The target is a nucleoside triphosphate pyrophosphatase from Rhodospirillales.

Target sequence: MKNQAPEIILASASKSRKLLLKNAGLNFRVETSNLDEKQLKKDMEGTPVESLVLRLASAKAEVVYQTNKKSLIIGADQMLECENTLYDKPTDYSDAFEHLKKLQGKMHRLITGVCIIYHGEVIWTFVDQVSLEMRSLSDKFINEYLEIVGPEIFSTVGSYRLEGHGAQLFNHVTGDFFTVLGLPVLPLLTFLRAKNFMVS

Starting nanobody, numbered sequentially along its chain: QVQLQESGGGLVQAGGSLRLSCAASGTISRIIYTGWYRQAPGKEREFVATILRNGLEYYADSVKGRFTISRDNAKNTVYLQMNSLKPEDTAVYYCAVNVAGSRSTQYWGQGTQVTVSS

All structures here are computed, and every change in binding is a prediction rather than a measurement.

What happens when the binder's arginine 30 goes to lysine, asparagine 98 to glutamate and glycine 101 to threonine?

Result: Predicted binding is reduced. In the starting design, Arg30 in CDR1 makes a salt bridge with target Glu62 and a hydrogen bond to the target's Gly120 backbone. In CDR3, Gly101 hydrogen-bonds through its backbone to target Arg55, which Asn98 only grazes. The mutant cannot be placed reliably, and no single mutation can be blamed.

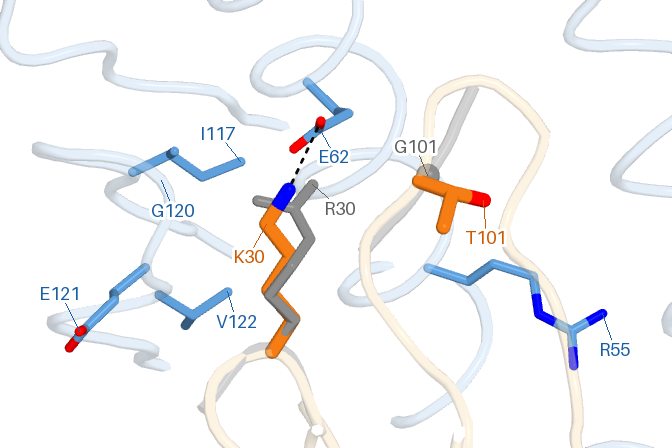
Arginine 30 to lysine and glycine 101 to threonine near target Arg55, Glu62 and Gly120, with old side chains gray, new ones orange and target residues blue. Only one of the repeated predictions is pictured each time, with dashes for its possible hydrogen bonds; the text follows the consensus of the predictions, so the two can differ.

What about tyrosine 33 to histidine in CDR1?

Result: Predicted binding is sharply reduced. Tyr33 rests against target Met44 and Ser51. The smaller, more polar histidine may cover that surface poorly, though the mutant's pose is too uncertain to tell.

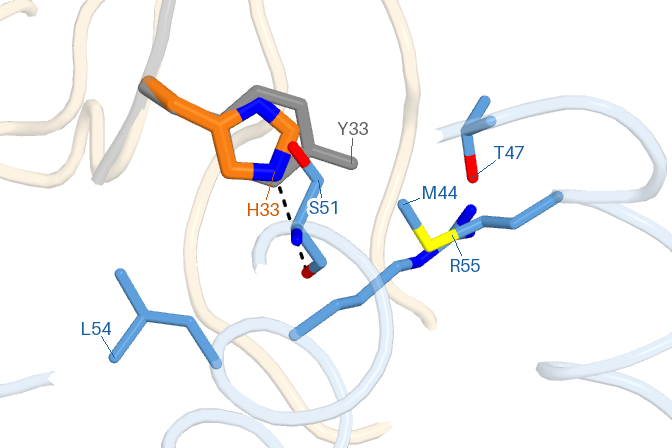
Tyrosine 33 to histidine, with target Met44 and Ser51.

How does the neighboring change, isoleucine 32 to threonine, fare?

Result: There is a large reduction in predicted binding. Ile32 nestles among target Leu54, Arg55, Ser58 and Val122. No dependable pose emerges, but threonine would probably underfill this site and bring a hydroxyl against nonpolar atoms.

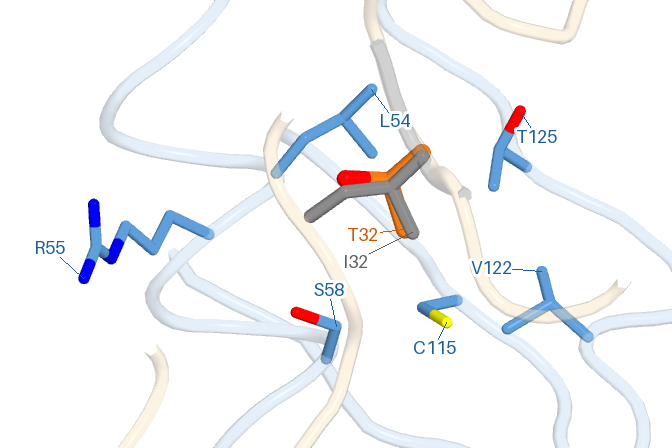
Isoleucine 32 to threonine among target Leu54, Arg55, Ser58 and Val122.

Suppose we combine tyrosine 33 to alanine, arginine 53 to asparagine and serine 102 to alanine?

Result: Predicted binding is greatly reduced, with no trustworthy pose. The mutant gives up the Tyr33 ring and shortens Arg53 in CDR2, which lay against target Val122 and Thr125 and hydrogen-bonded to the Val122 backbone. Ser102 had only marginal contacts. The first two mutations are the likelier causes, but neither is isolated.

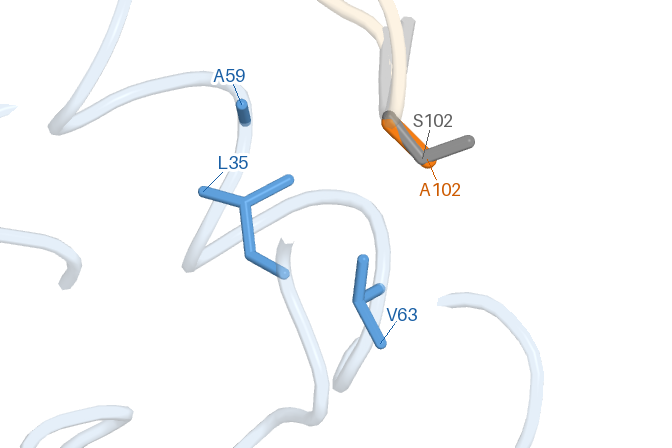
Serine 102 to alanine near target Leu35, Ala59 and Val63.

What does tyrosine 58 to serine do in CDR2?

Result: Predicted binding is essentially unchanged, so the starting design remains the current lead. Tyr58 lay against target Glu50, whereas serine touches target Pro48. The binder's Leu52 and Leu56 now reach Glu50, and Leu56 also meets target Val127, perhaps making up for the missing ring.

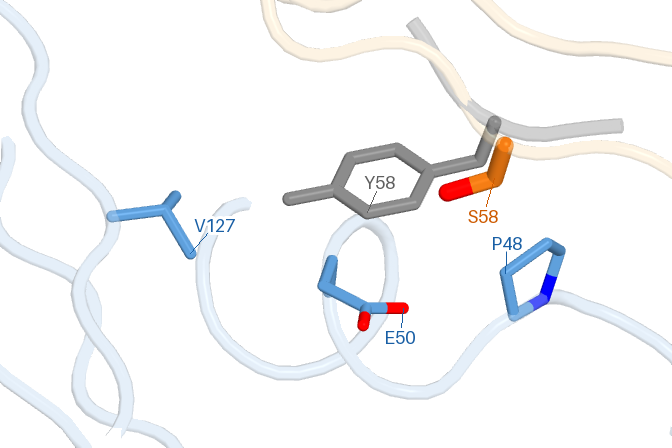
Tyrosine 58 to serine, with target Pro48, Glu50 and Val127.

What follows from serine 29 to arginine, leucine 52 to serine and asparagine 54 to histidine?

Result: This mutant's predicted binding is much reduced. Ser29 lay against target Glu121 and shared a backbone hydrogen bond with target Val122. Leu52 covered target Leu54 and Val127, while Asn54 brushed the target strand from Thr125 to Val127. Losing the leucine's nonpolar surface is one plausible cause, but three mutations and an uncertain pose leave the matter open.

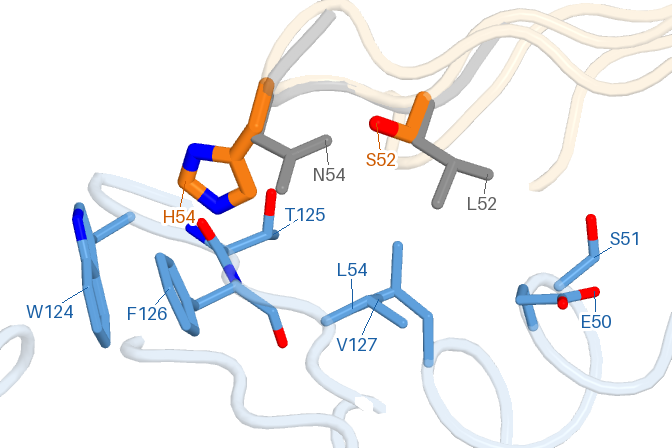
Leucine 52 to serine and asparagine 54 to histidine, overlaid on the earlier design's pose near target Leu54, Phe126 and Val127.

And arginine 30 to tyrosine, on its own?

Result: Predicted binding is strongly reduced. A neutral ring cannot reproduce the salt bridge with target Glu62 and may also miss the target's Gly120 backbone. That explanation rests on chemistry, since the mutant has no reliable pose.

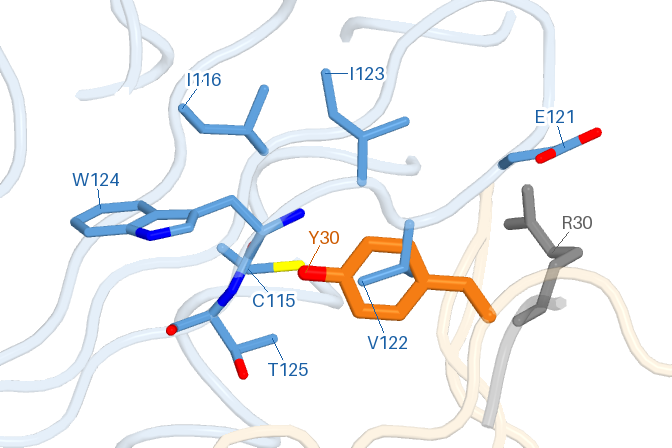
Arginine 30 to tyrosine, overlaid on the earlier design's pose near target Glu121 and Val122.

What if tyrosine 58 goes to valine?

Result: Predicted binding is greatly improved, and this mutant becomes the current lead. Val58 keeps the contact with target Glu50 and adds target Pro48. The binder's Leu52 and Leu56 gain the same contacts as with serine, while Tyr33 loses target Met44. Valine may be small enough to let CDR2 settle in, yet, unlike serine, large enough to touch both Pro48 and Glu50.

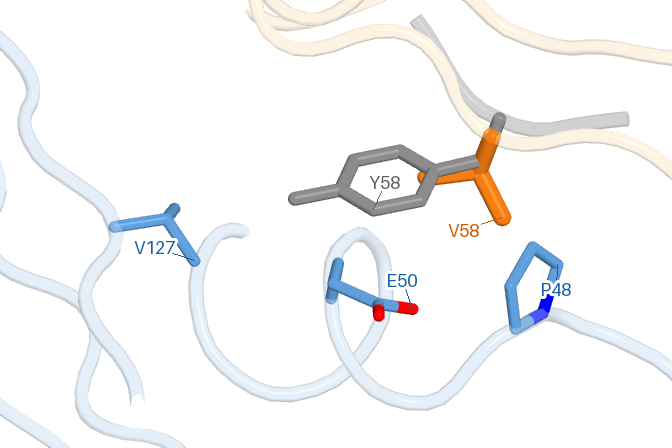
Tyrosine 58 to valine, with target Pro48, Glu50 and Val127.

With Val58 in place, what does isoleucine 32 to tryptophan bring?

Result: Predicted binding is severely reduced, and the pose becomes uncertain. The space that isoleucine fills between target Leu54, Arg55, Ser58 and Val122 is probably too tight for a double ring.

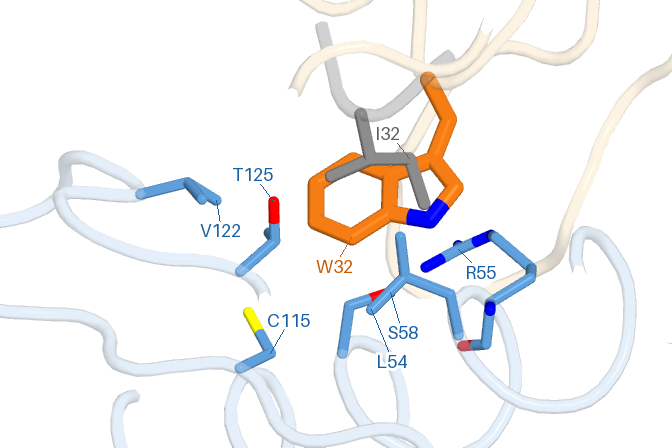
Isoleucine 32 to tryptophan among target Leu54, Arg55, Ser58 and Val122.

How about isoleucine 32 to leucine?

Result: Predicted binding is improved, and Leu32 joins Val58 in the current lead. Leucine touches the same four target residues, and the binder's Ser29 stops resting on target Glu121, so the contacts do not explain the gain. With the same size and nonpolar character, leucine may simply have a better-fitting branch point.

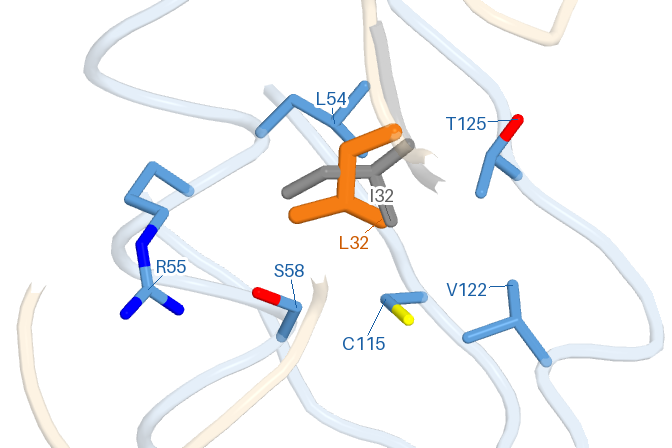
Isoleucine 32 to leucine among target Leu54, Arg55, Ser58 and Val122.

What comes of serine 104 to arginine in CDR3?

Result: Predicted binding is about the same, and the mutation is not kept. Ser104 skims target Leu40, Met44 and Arg55, and arginine skims only Arg55. The backbone hydrogen bonds from the binder's Gly101 and Arg103 to Arg55 give way to one from Ser102, while the binder's Thr105 meets Met44. These exchanges may roughly cancel.

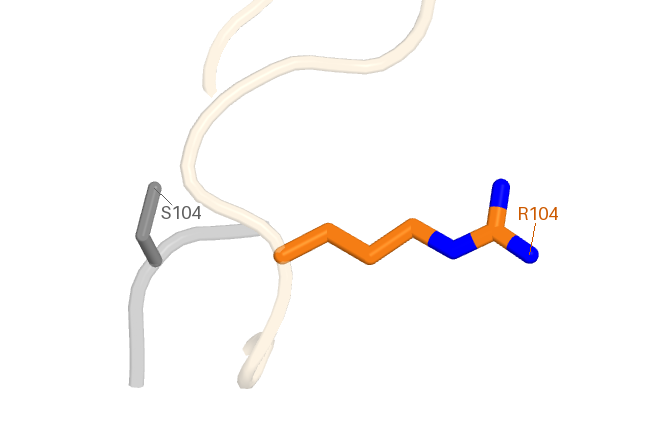
Serine 104 to arginine, with the old binder overlaid on the new pose and no target residue near enough to draw.

What is the effect of leucine 52 to aspartate?

Result: A steep reduction in predicted binding follows. Leu52 spans target Glu50, Leu54 and Val127, and aspartate keeps only Leu54, although the binder's Ser29 regains target Glu121. A carboxylate probably suits this spot badly, lying on nonpolar surface close to the like charge of Glu50.

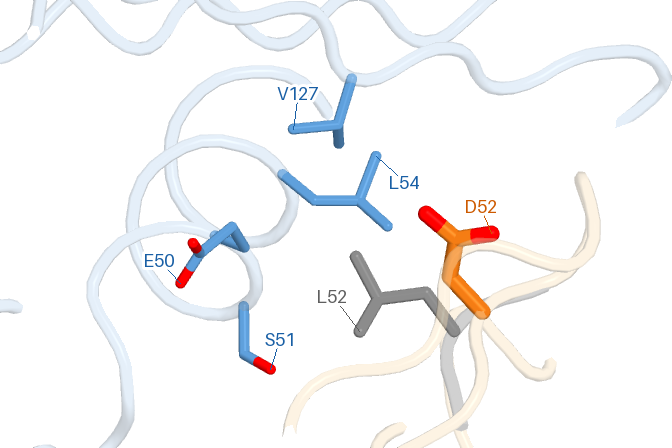
Leucine 52 to aspartate, with target Glu50, Leu54 and Val127.

And next door, arginine 53 to leucine?

Result: Predicted binding is reduced. Leucine still lies against target Thr125 but loses both the packing on target Val122 and the hydrogen bond to its backbone. Arginine's reach and hydrogen-bonding tip both appear useful here.

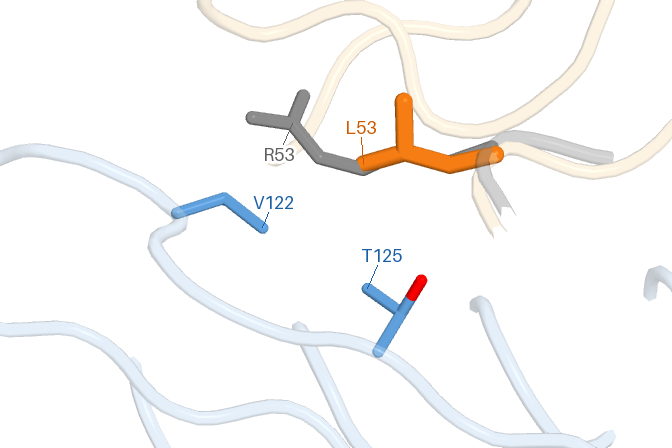
Arginine 53 to leucine beside target Val122 and Thr125.

What happens with arginine 30 to threonine, glycine 101 to glutamate and serine 104 to glycine?

Result: Predicted binding is heavily reduced. Thr30 touches target Val122 but lacks arginine's links to target Glu62 and Gly120. Glu101 and Gly104 only graze target Arg55, which loses its hydrogen bonds to the backbone of binder residues 101 and 103. The binder's Leu32 also leaves Val122, and Val58 leaves target Pro48. With losses so widespread, blame cannot be divided.

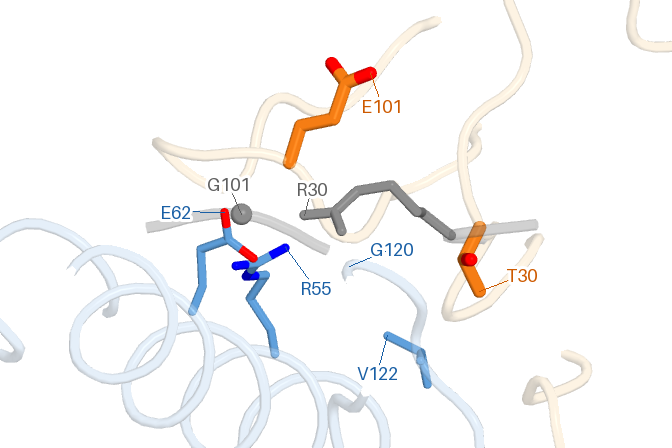
Arginine 30 to threonine and glycine 101 to glutamate, with target Arg55, Glu62, Gly120 and Val122.

How does asparagine 54 to isoleucine turn out?

Result: Predicted binding is far lower. In the current lead, Asn54 rests on target Phe126. Isoleucine contacts target Thr125 and Val127 instead, and the binder's Leu56 loses Val127. A branched, nonpolar side chain may crowd its neighbor, and it cannot hydrogen-bond to the target strand.

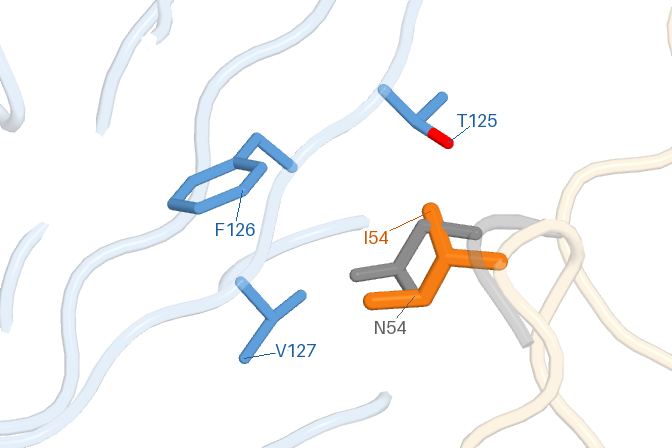
Asparagine 54 to isoleucine beside target Thr125, Phe126 and Val127.

What about asparagine 54 to aspartate, asparagine 98 to aspartate and glutamine 106 to leucine together?

Result: Predicted binding is improved, and all three mutations enter the current lead. Asp54 stays on target Phe126 and adds a hydrogen bond to the target's Val127 backbone. Where Asn98 hydrogen-bonded to target Arg55, Asp98 packs against it and forms a salt bridge, though the binder's Gly101 loses its bond to that arginine. Position 106 has no lasting target contact before or after. The aspartates are plausible contributors, but neither is tested alone.

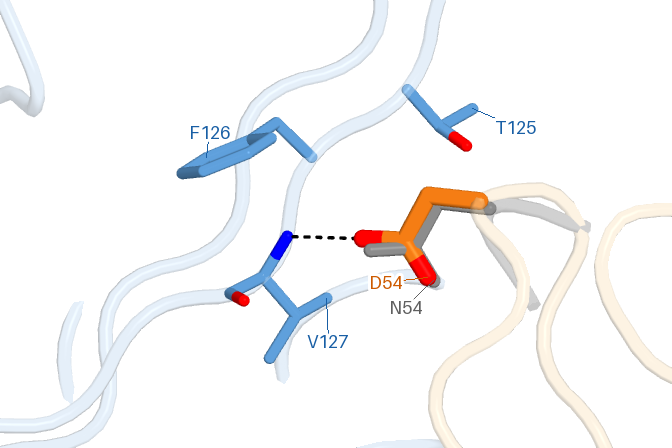
Asparagine 54 to aspartate beside target Thr125, Phe126 and Val127.

What do leucine 32 to phenylalanine, arginine 103 to phenylalanine and serine 104 to arginine do?

Result: Predicted binding is greatly reduced. Phe32 reaches target Cys115 and Thr125 but leaves target Arg55. Phe103 keeps the backbone bond to Arg55 and adds target Leu35 and Ala59, and the binder's Gly101 gains a backbone bond to target Glu62. However, Arg104 loses the hydrogen bond and packing that Ser104 has with target Asp43 in the current lead. The binder's Arg30 also loses its salt bridge to Glu62, and Ser29 its hydrogen bond to target Glu121. The bulkier ring at 32 may displace CDR1, but this mutant does not isolate it.

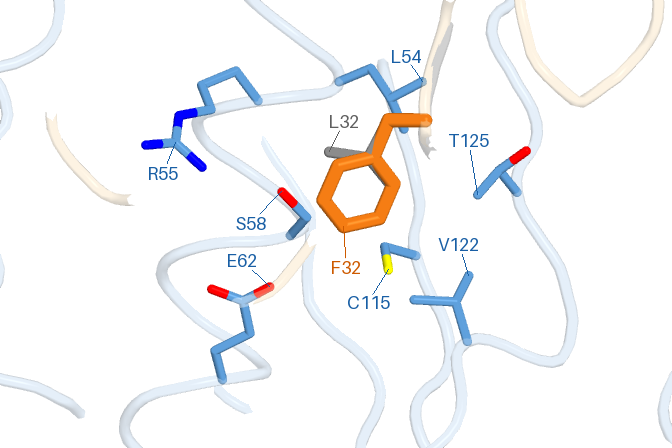
Leucine 32 to phenylalanine among target Leu54, Arg55, Ser58, Cys115, Val122 and Thr125.

The best design overall carries Leu32, Asp54, Val58, Asp98 and Leu106. Its modelled interface is confident, and its predicted binding is greatly improved over the start.

Final sequence: QVQLQESGGGLVQAGGSLRLSCAASGTISRILYTGWYRQAPGKEREFVATILRDGLEVYADSVKGRFTISRDNAKNTVYLQMNSLKPEDTAVYYCAVDVAGSRSTLYWGQGTQVTVSS

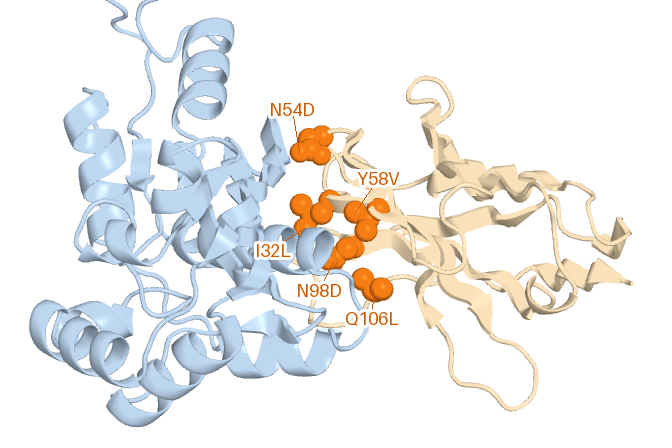
The final complex, with the target pale blue, the binder pale orange and side chains that differ from the start as orange spheres.

So what does this target want from a binder? In CDR1, the predictions favor arginine at 30 for target Glu62 and Gly120, and tyrosine at 33 over target Ser51. Position 32 wants a medium aliphatic side chain, preferably leucine, between target Leu54, Arg55, Ser58 and Val122.

In CDR2, they favor leucines at 52 and 56 across target Glu50 and Val127, arginine at 53 for the target's Val122 backbone, and a compact valine at 58 against target Pro48 and Glu50. Position 54 seems to suit a small polar or acidic residue beside target Phe126.

In CDR3, the modelled interface centers on target Arg55, held by the binder's Asp98 and the backbone of Ser102 and Arg103, while Ser104 meets target Asp43. Support for the aspartates at 54 and 98 comes only from a combined mutant.

The predictions argue against replacing Arg30, histidine at 33, threonine or a bulky ring at 32, negative charge at 52, leucine at 53 and isoleucine at 54.